A glutamate at the end of a helix, within reach of both polar and nonpolar binder side chains, marks the site on the target, a SAM-dependent methyltransferase from Aeromicrobium. The rest of that helix offers alanines, a leucine, a valine and further glutamates, and beside it runs an acidic loop carrying a tryptophan. All structures and binding outcomes described here come from computation, not from experiment.

Target sequence: MTAPDYFEQLYADSADPWQLAERHYEQRKYDLTLAALPRLRYARAFEPGCSIGVLTRQLATRCDELVATDPVESPLARARATVGADHVTFARGRVPDDWPDGPFDLIVLSELLYYLSAAERLEVRAAAVESLAPDGHLVLVHWRHPFEVATCTGDVAHAEMRVGDDLVAVVEHVETDFRLEVLAHA

The starting design is a 64-residue minibinder: NKKVKIPDNLDNLTPEQYGAYLGEKFKKILKAAGKTDPDDPEEFREAFIKHFGETLWEAFLASQ

Here is the predicted structure of the unmutated complex.
């Protein structure tokens, strides 16, 4: 495909260039999230707030079992159809209330924490720390800027998860728009 | 045929109500994890305070 053909096809496939920029931002963020995982494979992973399963599909290639939850059924139905993997269990649930039984050697908190109250974020932290296997990894990846429905910024959410001496960062990647951290038991 | 009254969300709970809710949920988490015995009073207290602090522990005790 030549460069002019590529650009023509790009414009024909997109009604809104801002929508295209958002897709690139999200895809790049998910690629970086996967690349940041220190282990090639995980035995049992948990992803709350999986929505339509875009990150879920990528995580599924790196784990033997994946539990993915979301409080809203409509995106879950779409995720089940598009991911289509036998080792991925999709369930309706809202964290912290519906935290599944551990242990997990991978927990991924992606674009989630700033929709929770301060009390709920503390409960999620406790559940994550206690259900994380001794050699497990807790991944945090969040947008950094304030927005109308957010209860905190991504920076505040990540700082709260790192309070104390029970978790240590093994990967830190900070950009203008998002923060990505991989934490392990100290 | 009404069910037991359930709070609309966790932000509307009194400190004692939140302490009770938190204690019950945390016991389930600890039991599932298998590292801390939630039925041992000293282990439970230590784990609870580690995550939630003494103020919330006191609220939990007041709720019992």
């Amino acid at each position: 495909m030549t460069a002019p053909d590529y650009f023509e096809q790009l414009y024909a496939d997109s009604a809104d260039p801002w929508q295209l920029a958002e897709r690139h931002y999200e895809q790049r963020k998910y690629d970086l999230t996967l690349a940041a995982l220190p282990r090639l494979r995980y035995a049992r992973a948990f992803e709350p707030g999986c929505s339509i399963g875009v990150l879920t599909r990528q995580l599924a290639t790196r784990c033997d079992e994946l539990v993915a939850t979301d409080p809203v059924e409509s995106p879950l139905a779409r995720a089940r159809a598009t991911v289509g993997a036998d080792h991925v269990t999709f369930a309706r649930g809202r964290v912290p209330d519906d935290w599944p039984d551990g242990p997990f050697d991978l927990i991924v908190l992606s674009e989630l924490l700033y929709y929770l109250s301060a009390a709920e974020r503390l409960e999620v932290r406790a559940a994550a720390v206690e259900s994380l296997a001794p050699d497990g990894h807790l991944v945090l990846v969040h947008w950094r800027h304030p927005f109308e429905v957010a209860t905190c910024t991504g920076d505040v959410a990540h700082a709260e998860m790192r309070v104390g001496d029970d978790l240590v960062a093994v990967v830190e990647h900070v950009e203008t728009d998002f923060r990505l951290e991989v934490l392990a038991h100290a | 045929n009404k069910k037991v009254k359930i709070p609309d969300n966790l932000d509307n709970l009194t400190p004692e109500q939140y302490g009770a809710y938190l204690g019950e949920k945390f016991k389930k988490i600890l039991k599932a994890a298998g590292k801390t015995d939630p039925d041992d009073p000293e282990e439970f207290r230590e784990a609870f305070i580690k995550h939630f602090g003494e103020t919330l522990w006191e609220a939990f005790l007041a709720s019992q």

Along the binder's first helix, Tyr18 and Leu22 meet the target's Glu123, Tyr21 and Lys25 reach its Asp97, and Phe26, Ile29 and Leu30 gather around the landmark glutamate, Glu130. The second helix adds His51 and Phe52. Every substitution is in the binder, and each step is made on and compared with the baseline, the best design up to that point.

Step 1 is F52M, at a second-helix phenylalanine that rests on the target's Leu122 and Ala126. Computed binding goes down sharply, and the variant cannot be placed reliably on the target. A flexible methionine probably covers this nonpolar patch less well than a flat, rigid ring.

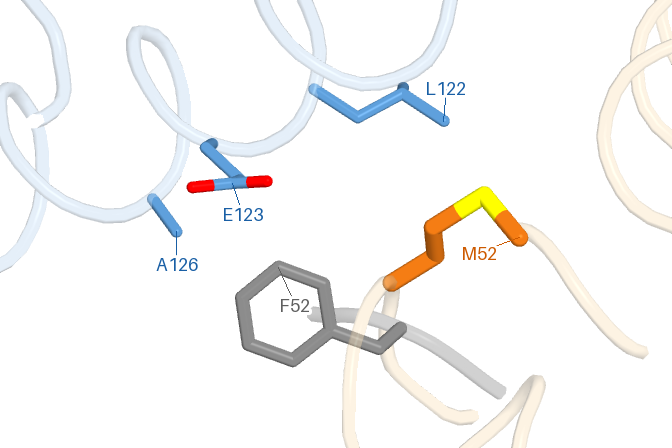
F52M is shown with the old side chain in gray, the new one in orange and target residues Leu122, Glu123 and Ala126 in blue. In every panel, a dashed line is a polar contact in that particular model; only those that persist from model to model count as bonds in the text.

Step 2, I29R, replaces a first-helix isoleucine lying against the target's Ala127 and Glu130. The variant ranks far worse and has no dependable binding geometry. Although arginine could in principle pair with the glutamate, the position seems to need a close nonpolar fit more than a complementary charge.

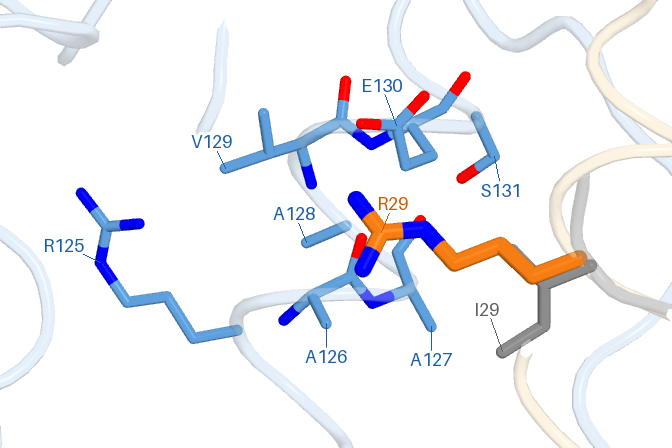
I29R is laid onto the earlier design's pose, beside target residues Arg125 through Ser131.

In step 3, H51K exchanges a second-helix histidine that contacts the target's Ala126, Val129 and Glu130 and hydrogen bonds to that glutamate. The design is predicted to bind much worse. Its placement becomes uncertain, which suggests that lysine's charge cannot replace a compact ring that packs and hydrogen bonds at once.

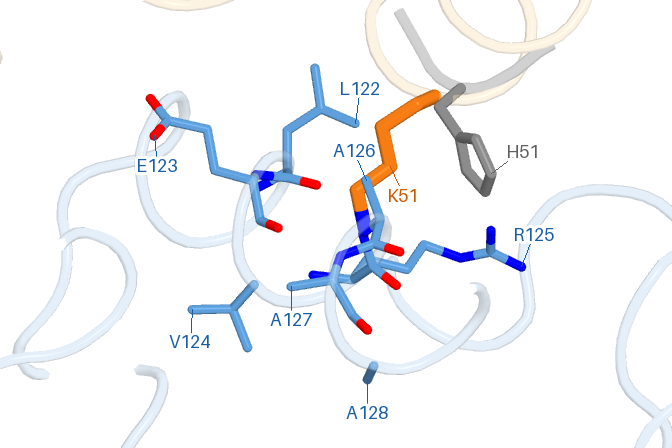
H51K is superimposed on the earlier pose, with target residues Leu122 through Ala128.

Step 4 makes A32R late in the first helix, where alanine touches the target's Asp101. This variant scores above the starting design and becomes the baseline. Arg32 hydrogen bonds to the backbone of the target's Asp97 and Trp99 and lies against Trp99, while its own backbone bonds to that of Gly102. The binder shifts, bringing Tyr21 against the target's Glu123 and Ile29 onto Ala126, at the cost of the Tyr18 and Tyr21 hydrogen bonds and the Leu22 contact. The gain plausibly comes from arginine's reach and its ability to donate hydrogen bonds to the loop's carbonyls.

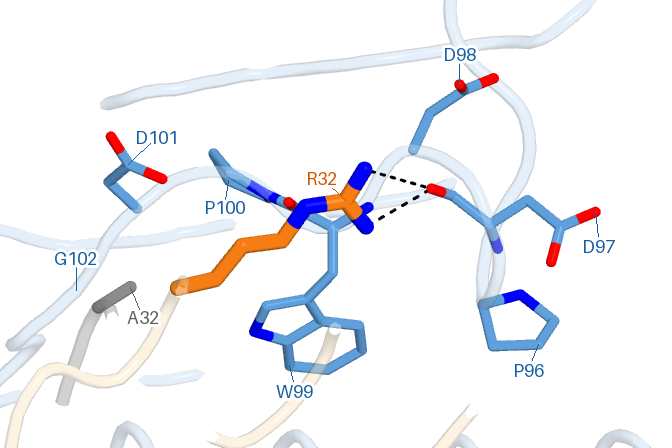
A32R appears with the target segment from Pro96 to Gly102, including Asp97 and Trp99.

Step 5, K25Y/I29V, alters the first-helix lysine that forms a salt bridge with the target's Asp97 and the isoleucine now spanning Ala126, Ala127 and Glu130. The result is expected to be a much weaker binder, and no trustworthy complex emerges. Tyrosine removes a charge pair and valine shortens a packing side chain, so either or both could be responsible.

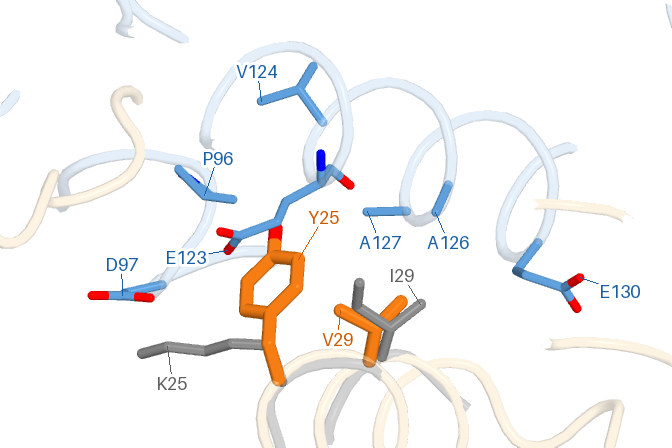
K25Y/I29V is laid onto the earlier pose, near target residues including Asp97, Glu123, Ala127 and Glu130.

Step 6 combines Y18P/R32S. In the baseline, Tyr18 only grazes the target's Ala119 and Leu122, while Arg32 holds the loop around Trp99. The pair scores far below the baseline and leaves the binding mode unresolved. Proline may disturb the first helix, and serine is probably too short to reproduce arginine's bonds, but the effects cannot be separated.

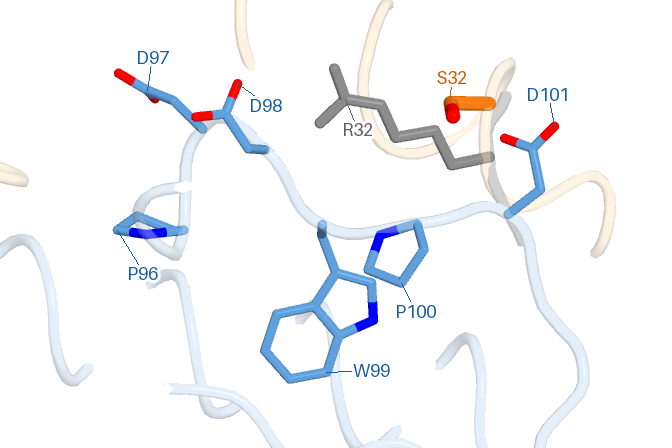
R32S is overlaid on the earlier pose, alongside target residues Pro96 through Asp101.

Step 7, L13H/Y18M, changes a loop leucine with no lasting target contact and the same tyrosine at the edge of the target's Ala119 and Leu122. Computed binding goes up by a large margin, and both substitutions are carried forward. Met18 settles on Ala119, which His13 just brushes. The binder moves again, so that Tyr21 gains the target's Ala119, Leu22 gains Leu122 and Arg32 gains Asp101 while losing its bond to Gly102. A slimmer, more adaptable side chain at position 18 may let the helix seat better, though neither substitution is tested alone.

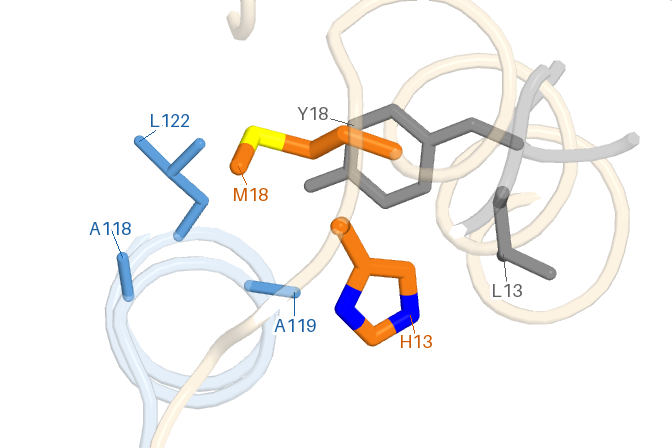
L13H/Y18M is shown with target residues Ala118, Ala119 and Leu122.

In step 8, I29M replaces the isoleucine over the target's Ala126, Ala127 and Glu130. The variant is predicted to bind far worse, with no well-defined position on the target. Since methionine is also nonpolar and similar in size, isoleucine's branched shape appears to matter beyond its hydrophobicity.

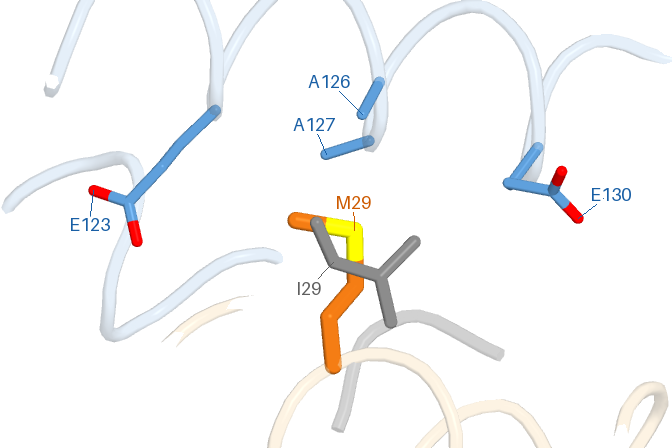
I29M is shown with target residues Glu123, Ala126, Ala127 and Glu130.

Step 9 is D11L/H51W. The binder's loop residue Asp11 at this stage touches the target's Ser117 and hydrogen bonds to the Ala119 backbone, and His51 retains its contacts with Ala126, Val129 and Glu130. This design ranks much worse, and its modelled complex is unreliable. Leucine has no side-chain hydrogen bonding capacity and tryptophan may be too bulky for the histidine's place, so the loss could arise at either end of the interface.

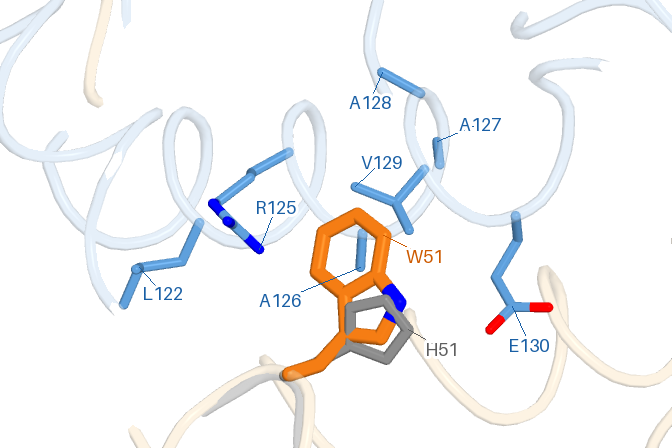
H51W is placed on the earlier pose, with target residues Leu122 and Arg125 through Glu130.

Step 10, F26L/F60Y, involves a first-helix phenylalanine now touching the target's Ala126 and a third-helix one with no regular target contact. The variant is expected to be a stronger binder and takes over as the baseline. Neither Leu26 nor Tyr60 engages the target consistently, and Tyr21 loses its packing against the target's Glu123. The contacts do not explain the improvement.

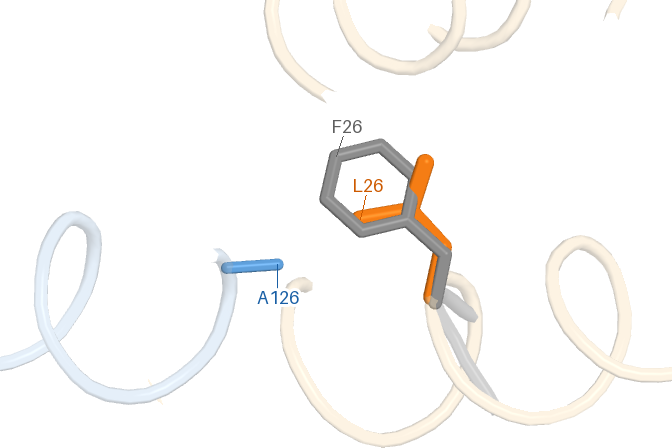
F26L is shown next to target residue Ala126.

Step 11 makes K5E/H13L at two loop positions, neither of which keeps a stable target contact in this baseline. The design ranks better, and both substitutions are kept. Glu5 makes no persistent contact, while the restored Leu13 lightly touches the target's Ala119. Tyr21 regains its packing on Glu123, and the binder's Leu10 leaves Ala119. These small changes offer no clear cause, but His13 appears dispensable, which hints that Met18 mattered more in step 7.

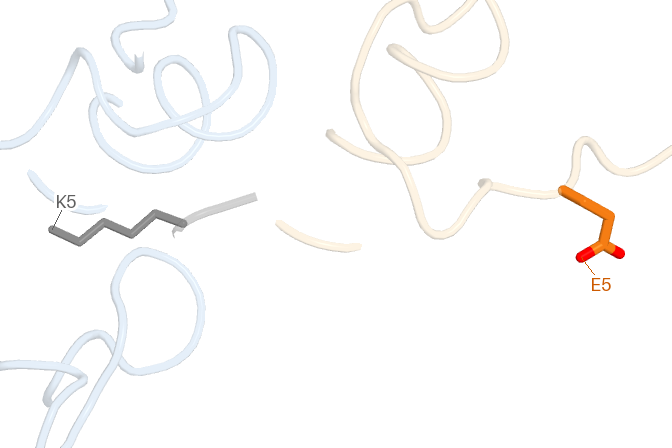
K5E is shown with the old binder laid onto the new pose and no target residue close enough to draw.

Step 12, M18A/F52Y, changes the methionine on the target's Ala119 and the phenylalanine on its Leu122 and Ala126. Computed binding drops steeply. In a shifted pose, Ala18 loses hold of the target, Tyr52 keeps Leu122 but not Ala126, and Leu10 comes away from the target's Glu120. Alanine is probably too short, and the added hydroxyl may suit the nonpolar patch poorly, with the share of each unknown.

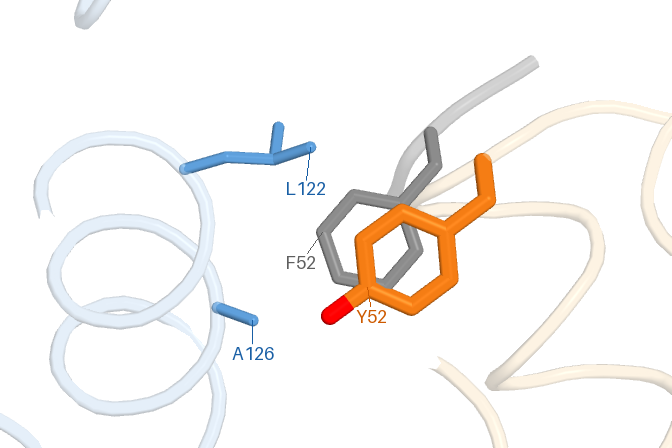
F52Y appears with target residues Leu122 and Ala126.

Step 13 introduces I29W/L56W, where isoleucine covers the target's Ala126, Ala127 and Glu130 and the third-helix leucine skims Leu122. The variant scores far below the baseline. Trp56 packs against Leu122 and Met18 gains Ala118 and Leu122, but Trp29 lacks the Ala127 contact. Leu30 also loses the target's Glu130, and Arg32 no longer lies against Trp99 or Asp101. The large rings seem to add contact at one end of the site while loosening the other.

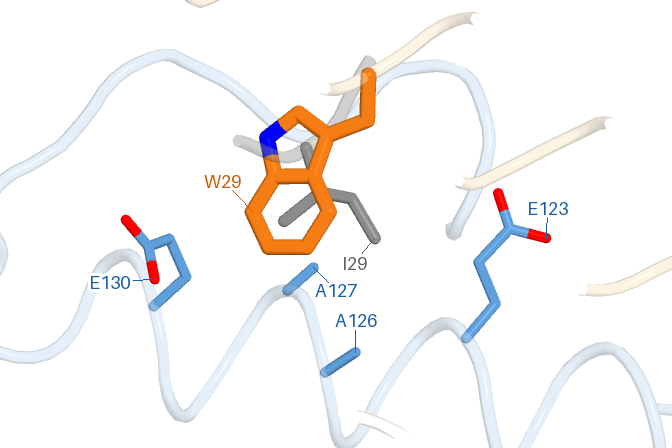
I29W is shown among target residues Glu123, Ala126, Ala127 and Glu130.

Step 14 is Y21N/L56I. Tyr21, on the first helix, lies across the target's Ala119 and Glu123 and hydrogen bonds to the latter, whereas Leu56 is marginal at Leu122. A much weaker binder is expected. Neither new side chain holds a contact, and the binder shifts. Arg32 recovers bonds to the target's Asp97 and Gly102 backbone and Leu10 moves from Glu120 to Ala119, but Met18 and Leu22 lose their packing. Removing the tyrosine is the likelier cause, given its larger role, although it is not isolated.

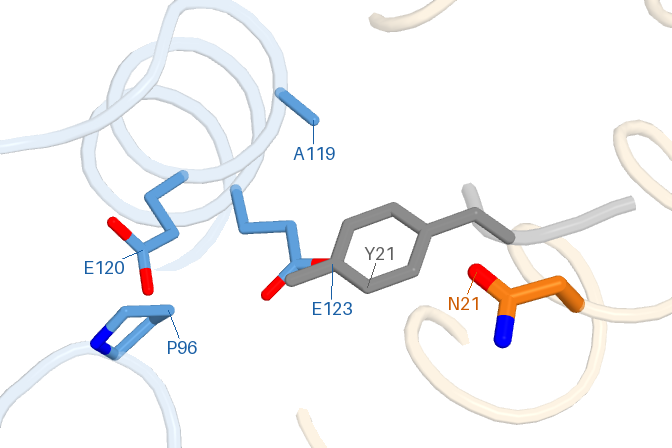
Y21N is shown with target residues Pro96, Ala119, Glu120 and Glu123.

In step 15, Y21F/I29Y removes the hydroxyl that bonds to the target's Glu123 and replaces the isoleucine on Ala126, Ala127 and Glu130. The design ranks far worse. Phe21 keeps its packing, and Tyr29 touches Trp99, Glu123, Ala127 and Glu130, with hydrogen bonds to Glu123 and the Pro96 backbone. Arg32 trades packing on the target's Trp99 for a salt bridge with Asp101, and Lys35 loses its bond to the Glu130 backbone. The new contacts apparently fail to repay those lost, including Tyr21's hydrogen bond and the fit over Ala126.

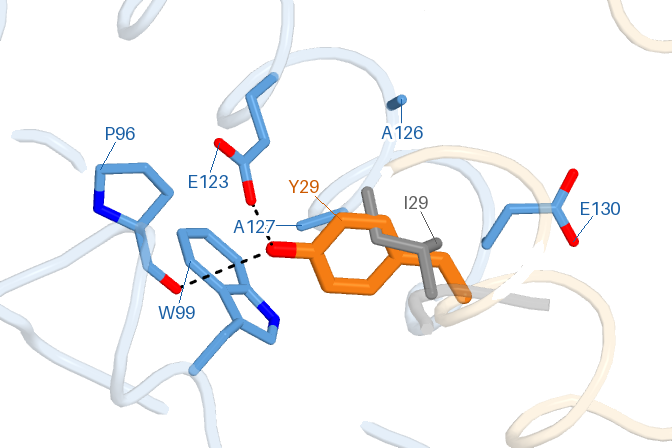
I29Y appears with target residues Pro96, Trp99, Glu123, Ala126, Ala127 and Glu130.

Step 16, K25Y/A33L, changes the lysine that pairs with the target's Asp97 and leans on Glu123, together with a first-helix alanine against Glu130. Predicted binding is far worse, and no credible arrangement of the complex is found. Leucine may crowd the glutamate. Both designs containing K25Y fare badly, which is consistent with a useful salt bridge, but each carries another substitution.

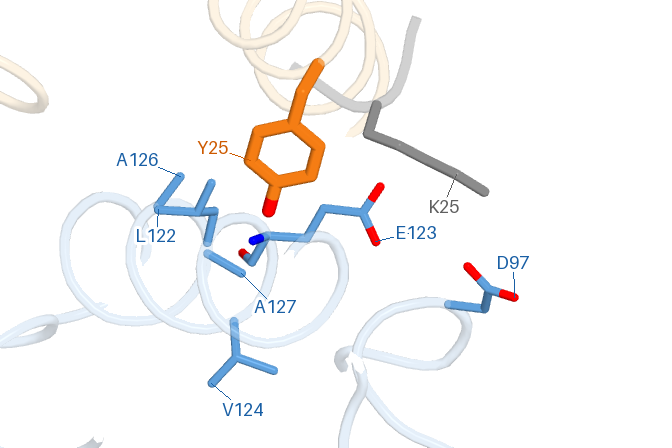
K25Y is laid onto the earlier pose, near target residues including Asp97, Glu123 and Val124.

Step 17 makes L10M/F52L, at a loop leucine touching the target's Glu120 and the phenylalanine over Leu122 and Ala126. Computed binding goes down greatly, and the binder's position is again uncertain. The loop change may contribute, but all replacements tried at position 52 fit a preference for an unmodified phenyl ring.

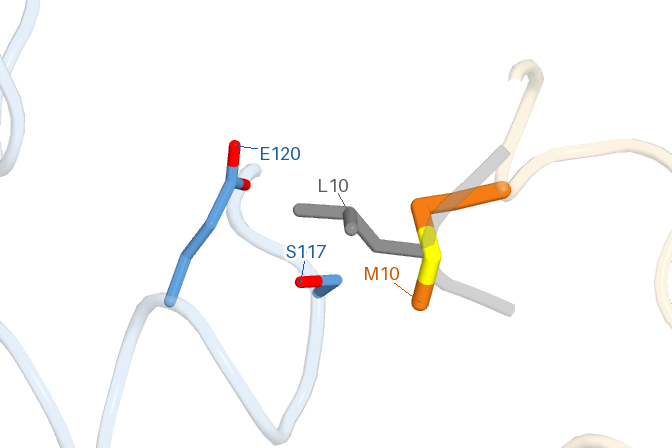
L10M is shown with target residues Ser117 and Glu120.

The best design overall is the one from step 11, which differs from the start by K5E/Y18M/F26L/A32R/F60Y. It is predicted to bind far better than the starting design, with a confidently modelled interface.

Final sequence: NKKVEIPDNLDNLTPEQMGAYLGEKLKKILKRAGKTDPDDPEEFREAFIKHFGETLWEAYLASQ

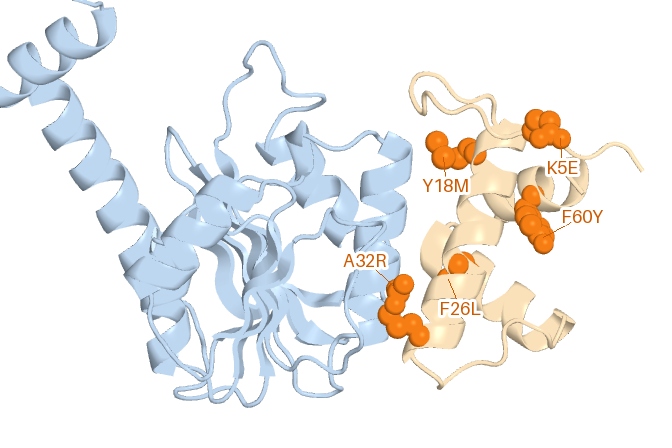
The whole final complex has the target in pale blue, the binder in pale orange and the side chains that differ from the start as orange spheres.

The predictions favor a binder that fits closely around the target's Ala126 and Glu130. Single substitutions give the firmest evidence: a branched isoleucine at binder position 29 over Ala126 and Ala127, a histidine at 51 bonding to Glu130, a phenylalanine at 52 on Leu122 and Ala126, and an arginine at 32 reaching the loop backbone at Trp99. Paired substitutions give more tentative support to methionine at 18 on the target's Ala119, tyrosine at 21 bonding to Glu123 and lysine at 25 pairing with Asp97. The binder's Leu30, Ala33, Lys35 and Lys50 complete the modelled surroundings of Glu130.

The predictions disfavor long positive side chains at 29 and 51 despite the nearby glutamate, and flexible methionine at 29 or 52. Designs with larger aromatic rings at 29 or 51, or with short side chains at 18 or 21, also rank poorly, though always in combination with another change. On this target, computed binding rewards keeping the close fit on the helix while reaching the neighboring loop, and added contacts bring no net benefit when they displace that fit.